A tyrosine on a helix of ClpS, the ATP-dependent Clp protease adaptor from Chloroflexota, meets two loops of a nanobody at once. Around it lie hydrophobic side chains and several aspartates.

The target sequence is: MTASETTTRTAPAEIATPDSGQQVAPRYHLVLIDDDYHTYAYVIEMLGRIFGYGKEKAFALARIVDTEGRVIVETAGHEQVTRNQDKIHGYGADPRIPTSQGSMSALVEEAP

The starting nanobody is: QWQLVESGGGLVQAGGSLRLSCTASGFTFSDYDMGWYRQTAGNEREWVAFIVLEGSTFYADSVKGRFTISRDNAKNTVYLQMNSLKPEDTAVYYCAAIVMLNSRRHHWGQGTPVTVSS

A model of the two together, with the target as the first chain:
């Protein structure tokens, strides 16, 4: 007495939606770039708002971008760093600097 | 136009204290973050302390617990209280008005020398 039952499902459309939160792909750095149009206060406020960083961490990152020209502010999956890049690019001008006309720049780089 | 004038430096014995002052003119002092830096001969300026507009303070590890930065916007003055001084604190101290995230664009005072003898 043998019983065999085969159940077939359409896997790709119903099951195969990739989870963008998985840690199976290369990681990425979000890199903040220095300029002449934004202040320490601006960076501390922006990093606090976008990333929830405390003031000591945000200040340390600001010092690095000031002295080195660039700083890694986040290392994460591509979707997350791209969303946060968009938030940096939308944060706006620094009202303390009359010539500030827009946001700071950030780059997405693949981590080694 | 922009002027920053440091004062209060001098010769002091190890373990002693000094209070540095930096008085600003020619700009709206209350609009800028302020910092203290120091420099020894042949070296780049080293950051010491920073006070941001909302009042938060930050310190280099070498001076935490010994130095205190403060500001009085009514007097256009930033202070550095230096306690428990060590010979390693010997340097010319500069105040800076921090305009932007590019240290070449900071506004600097003339400096006030501090010598800590053992």
């Amino acid at each position: 007495m043998t019983a065999s039952e085969t159940t077939t499902r359409t896997a790709p459309a119903e099951i195969a939606t990739p989870d963008s939160g998985q840690q199976v792909a290369p990681r990425y750095h979000l890199v903040l770039i220095d300029d002449d149009y934004h202040t320490y206060a601006y960076v501390i406020e922006m990093l606090g708002r976008i990333f929830g960083y405390g003031k000591e961490k945000a200040f340390a990152l600001a010092r690095i971008v000031d002295t080195e020209g660039r700083v890694i502010v986040e290392t994460a999956g591509h979707e997350q760093v791209t969303r946060n890049q968009d938030k940096i690019h939308g944060y706006g001008a620094d009202p303390r600097i009359p010539t500030s006309q827009g946001s700071m720049s950030a780059l997405v780089e693949e981590a080694p | 136009q922009w002027q920053l004038v440091e004062s209060g430096g001098g010769l002091v014995q190890a373990g002693g204290s000094l209070r540095l002052s930096c008085t600003a003119s020619g700009f709206t002092f209350s609009d800028y973050d302020m910092g203290w830096y120091r420099q020894t001969a042949g070296n780049e300026r080293e950051w010491v302390a920073f006070i941001v507009l909302e009042g938060s303070t930050f310190y280099a590890d070498s001076v935490k617990g010994r130095f205190t930065i403060s500001r009085d916007n009514a007097k256009n003055t930033v202070y550095l209280q230096m306690n428990s001084l060590k010979p390693e604190d010997t340097a010319v101290y500069y105040c800076a008005a921090i305009v932007m995230l590019n240290s070449r664009r900071h506004h600097w005072g003339q400096g006030t020398p501090v010598t800590v003898s053992s």

All structures and outcomes in this ranked series of variants are computed predictions about the interface, not measurements. Residues are numbered sequentially along each chain, without an antibody scheme.

Could you tell whether mutating Phe50 to Trp is likely to hurt the interaction? In the binder's CDR2, Phe50 rests against that tyrosine, the target's Tyr40, and against Phe59. Yes, it is predicted to hurt badly. The variant cannot be placed reliably on the target, so there are no new contacts to read. Perhaps the larger ring does not fit against the two aromatics.

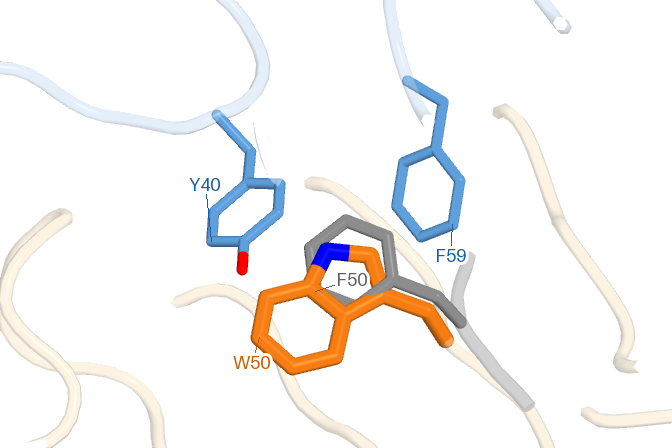
Phe50 to Trp beside target Tyr40 and Phe59, with the old side chain gray, the new one orange and target residues blue. In every panel, a dashed line is a polar contact in that particular model; the text counts only contacts that most of the models share.

Is binding lost with His106 to Asn, at a CDR3 position that only grazes the target's Asp66? No, predicted binding is preserved. Asn106 finds no lasting partner, and binder Asn102 loses its backbone hydrogen bond to Asp66, apparently at little cost. The starting design remains the best so far.

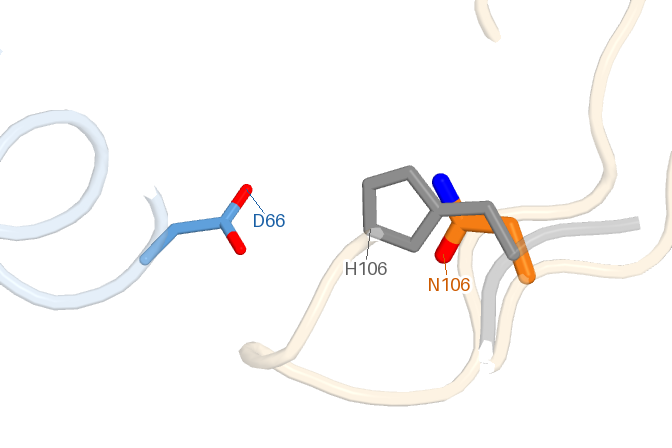
His106 to Asn beside target Asp66.

Suppose Met100, which lies against the target's Asp36, were changed to Ser in CDR3. What would happen to binding? It is predicted to improve, and Ser100 is carried forward. Serine still touches Asp36, so the contacts do not explain the gain, though a small polar group may suit this acidic loop better than a long greasy one.

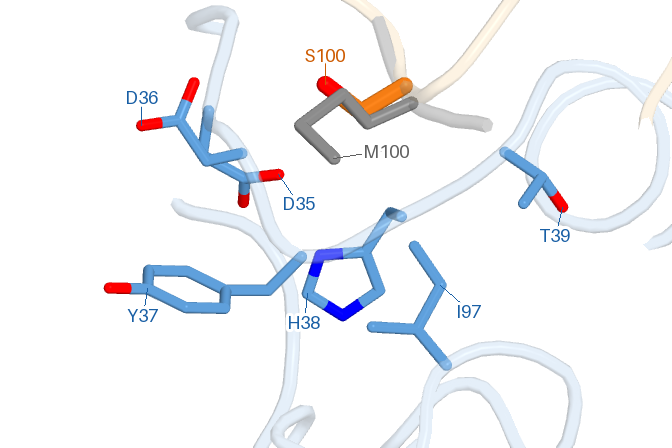
Met100 to Ser among target Asp35, Asp36, Tyr37, His38, Thr39 and Ile97.

How would Val99 to Lys change the binder's engagement? This CDR3 valine just brushes the target's Thr39 and Ile97. It greatly strengthens predicted engagement, and Lys99 joins the best design so far. The lysine only skims those residues and His38, but other contacts shift: binder Leu101 and His106 now press on target Asp66, and binder Asn102 on Asp36, while binder Ser103 stops packing against Asp66. The benefit may come from a resettled loop, or from positive charge near an acidic surface.

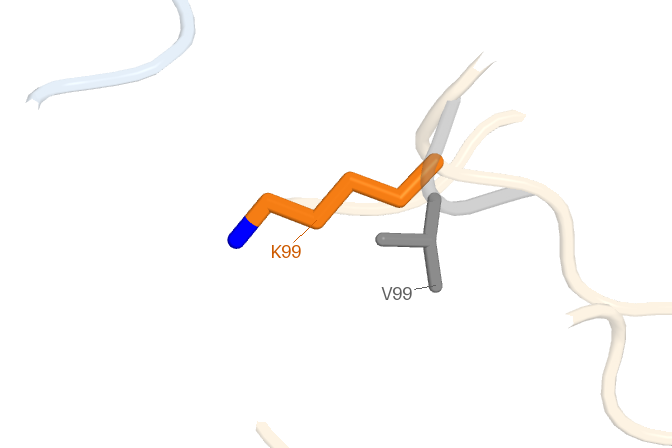
Val99 to Lys, with no target residue near enough to draw.

Does the variant with Val52 to Leu and Leu53 to Ala enhance binding? In CDR2, Val52 scarcely reaches the target's Tyr40, and Leu53 has no consistent contact. Yes, it enhances predicted binding, and both mutations are kept. Leu52 settles against target Ala41, while Ala53 stays unengaged. Binder Lys99 now leans on target Ile97 and hydrogen-bonds to the backbone of Arg96. Leucine's longer reach plausibly helps, but neither mutation can be credited alone.

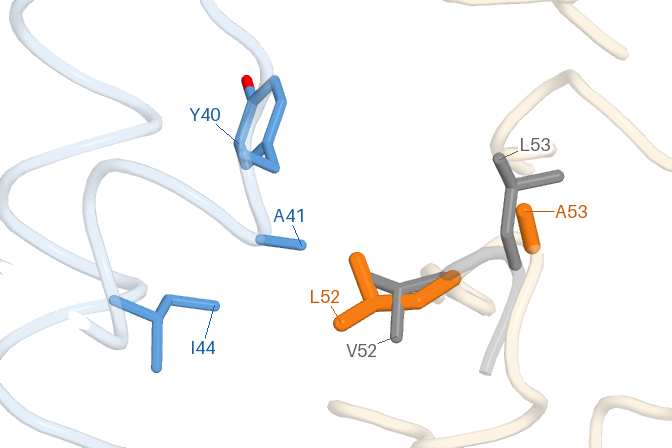
Val52 to Leu and Leu53 to Ala near target Tyr40, Ala41 and Ile44.

Should you prioritize Leu101 to Val when choosing binders to make? This CDR3 leucine nestles among the target's His38, Thr39, Tyr40, Val43, Val65, Asp66 and Met104, and shares a backbone hydrogen bond with His38. There is no particular reason to, since predicted binding is about unchanged, and leucine stays. Valine keeps the backbone bond and touches Tyr40, Val43, Val65 and Asp66, which seems to be enough.

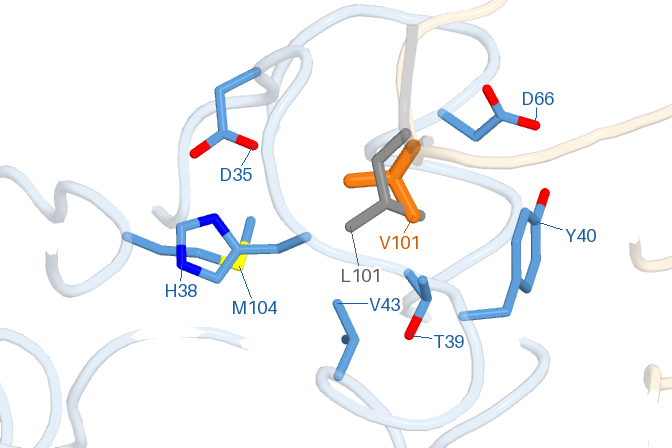
Leu101 to Val among target Asp35, His38, Thr39, Tyr40, Val43, Asp66 and Met104.

Is Phe50 to Ile, together with Leu101 to Arg, likely to hurt the interaction? These replace the ring against target Tyr40 and Phe59 and the leucine in the pocket just described. Yes, the pair is predicted to hurt it. Ile50 keeps both aromatic partners. Arg101 forms salt bridges with target Asp34, Asp35 and Asp66, but the backbone-to-backbone bond with His38 goes, as do hydrogen bonds from binder Asn102 and Ser103 to Asp66. The new charge pairs may not repay those losses, although this variant cannot separate the two mutations.

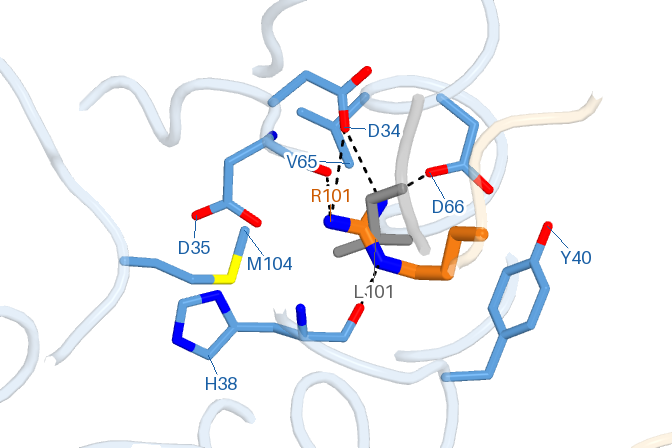
Leu101 to Arg among target Asp34, Asp35, His38, Tyr40, Val65, Asp66 and Met104.

Is binding lost with Asn102 to His? This CDR3 asparagine touches and hydrogen-bonds to target Asp36, while its backbone bonds to Asp66. No, binding is expected to hold, though with no gain to carry forward. Histidine makes the same contacts, suggesting that either polar side chain can serve.

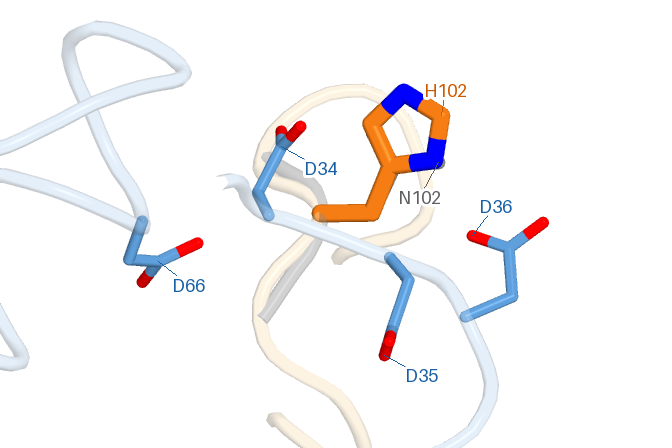
Asn102 to His near target Asp34, Asp35, Asp36 and Asp66.

Suppose Ser103 to Ala were introduced into CDR3, where the serine makes several hydrogen bonds with target Asp66. What would happen? Predicted binding changes little, and serine stays. Alanine retains only a bond from its backbone to Asp66, so the hydroxyl appears dispensable.

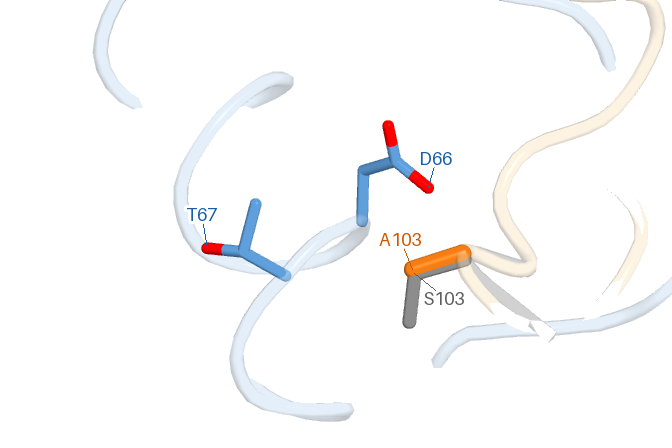
Ser103 to Ala beside target Asp66 and Thr67.

How would Arg105 to Thr change engagement, given that this CDR3 arginine lies against target Asp36 and forms a salt bridge with it? It leaves modelled engagement about the same and is not adopted. Threonine hardly reaches Asp36, and binder Asn102 trades its backbone bond to target Asp66 for one to Asp35. The salt bridge may be worth little because water competes for both charges.

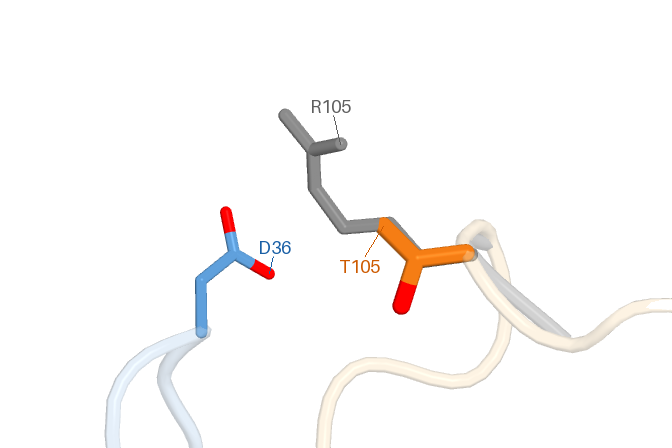
Arg105 to Thr beside target Asp36.

Does the variant with Ser100 to Met and Leu101 to Arg enhance binding? The serine touches target Asp36, and the leucine fills the pocket by Tyr40 and Val43. No, it sharply reduces predicted binding. Met100 still meets Asp36, and Arg101 pairs with Asp34 and Asp35 but loses the backbone-to-backbone bond with His38. Binder Lys99, Ser103 and His106 also lose hydrogen bonds. Undoing the favorable serine probably compounds a poor fit in the pocket.

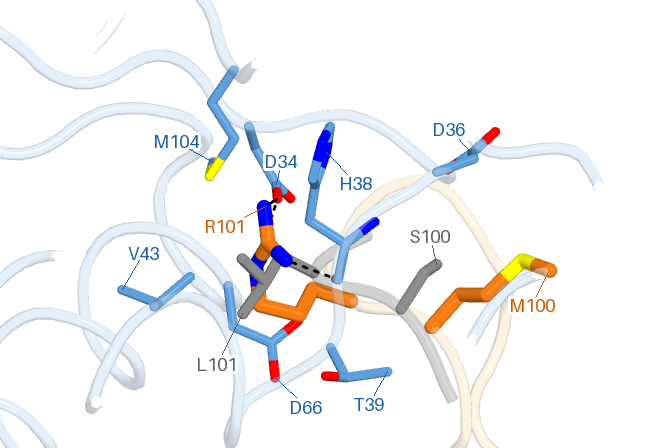
Ser100 to Met and Leu101 to Arg among target Asp34, Asp36, His38, Thr39, Val43, Asp66 and Met104.

Should you prioritize Arg105 to Gln, which puts a neutral amide in place of the charge paired with target Asp36? Not especially, as computed binding stays level. Glutamine makes only glancing contact with Asp36, again suggesting that the salt bridge adds little.

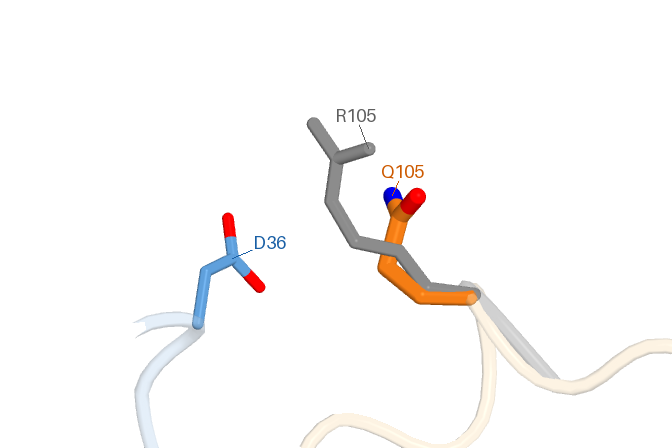
Arg105 to Gln beside target Asp36.

Could you tell whether Arg105 to Gly, removing the whole side chain that meets target Asp36, is likely to hurt? No, the predicted interaction stays much the same. Glycine has no stable target contact, and binder Ser103 loses a hydrogen bond to the backbone of target Asp66. Even the packing at position 105 seems optional.

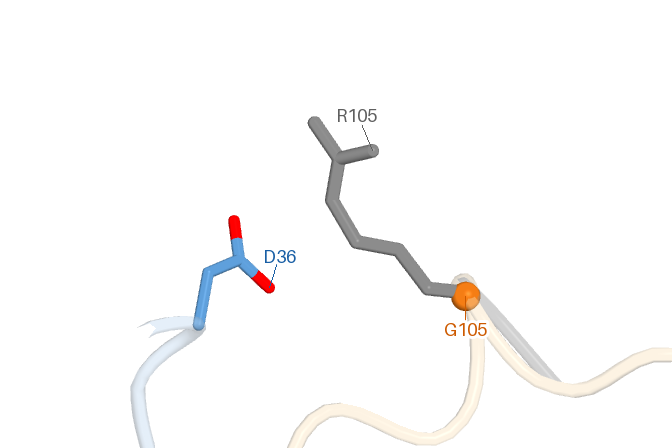
Arg105 to Gly beside target Asp36.

Is binding lost with Leu101 to Arg alone, replacing the leucine held among target Tyr40, Val43, Val65 and Met104? Yes, predicted binding declines. Arginine forms salt bridges with Asp34 and Asp35 and still bonds to the His38 backbone, but gives up the backbone-to-backbone pairing and the packing on Thr39 and Val65. A long, charged side chain probably suits this partly hydrophobic pocket poorly. The drop is smaller than when Met100 accompanies it, which supports serine at that position.

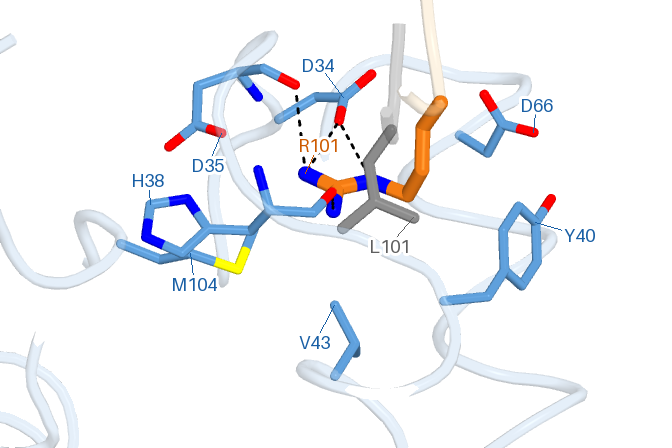
Leu101 to Arg among target Asp34, Asp35, His38, Tyr40, Val43, Asp66 and Met104.

Suppose Arg105 to Lys were introduced, offering target Asp36 a different positive partner. What would happen? Little change in binding is predicted, and arginine remains. Lysine preserves both the packing and the salt bridge, yet fares like the variants that lack them, as expected of a tolerant position.

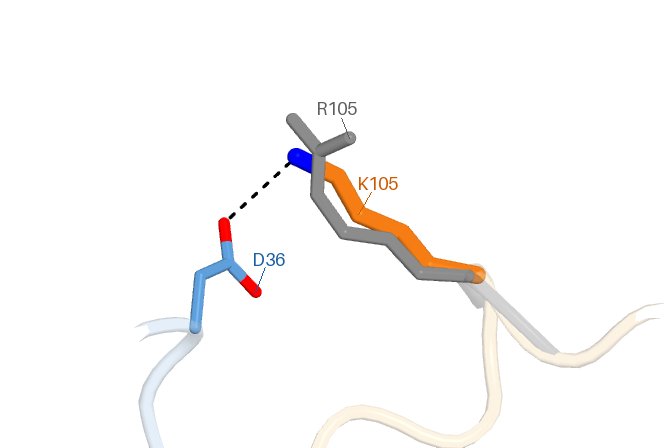
Arg105 to Lys beside target Asp36.

How would Phe58 to Tyr with Leu101 to Tyr change engagement? Phe58 in CDR2 covers the target's Ile44, Lys55 and Phe59, while Leu101 occupies the pocket by Tyr40. The pair weakens predicted engagement. Tyr58 keeps the same partners, and Tyr101 holds the His38 backbone bond and reaches Asp34 and Ala62, but no longer packs against His38 or Thr39. Binder Asn102 loses its backbone bond to target Asp66. A bulky ring in the pocket may displace the loop, though neither mutation is tested alone.

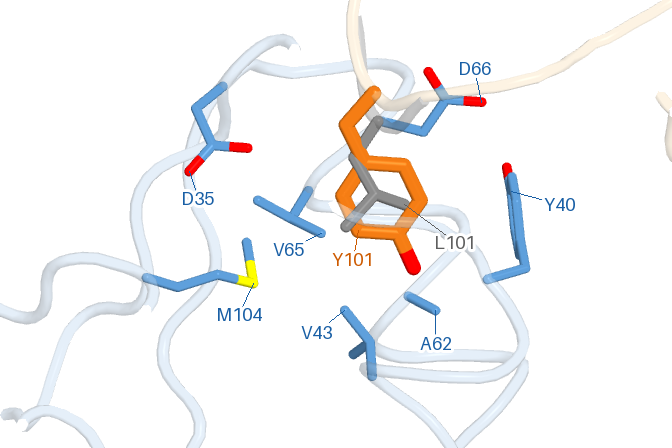
Leu101 to Tyr among target Asp35, Tyr40, Val43, Ala62, Val65, Asp66 and Met104.

The best design overall carries Val52 to Leu, Leu53 to Ala, Val99 to Lys and Met100 to Ser. It ranks far above the start, and its interface is predicted with confidence.

Its sequence is: QWQLVESGGGLVQAGGSLRLSCTASGFTFSDYDMGWYRQTAGNEREWVAFILAEGSTFYADSVKGRFTISRDNAKNTVYLQMNSLKPEDTAVYYCAAIKSLNSRRHHWGQGTPVTVSS

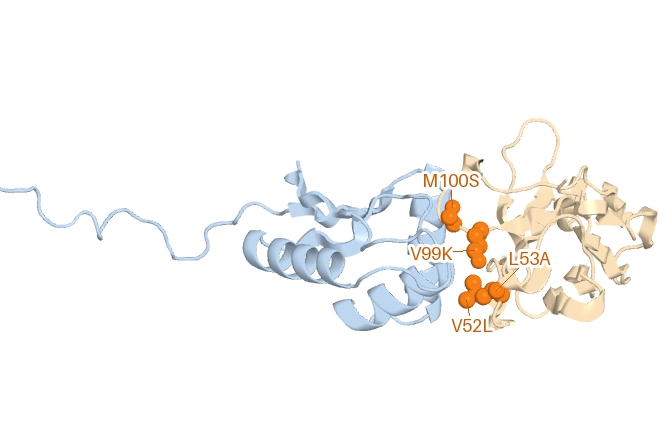
The whole final complex, with the target pale blue, the binder pale orange and side chains that differ from the start as orange spheres.

What does this target want from a binder? The predictions favor a compact aliphatic residue at binder position 101, leucine or valine, seated by target Tyr40 and Val43 with its backbone paired to His38. Beside it they favor lysine at 99, a small polar serine at 100, and a hydrogen-bonding residue at 102 facing target Asp36. A second, hydrophobic patch sets binder Trp47, Phe50 and Phe58 around target Phe59, with binder Ile98 on Tyr40, and benefits from Leu52 and Ala53 taken together.

Binder positions 103, 105 and 106 tolerate the substitutions tried. The predictions argue against tryptophan at 50, methionine at 100, tyrosines at both 58 and 101, and arginine at 101, however inviting the nearby aspartates look.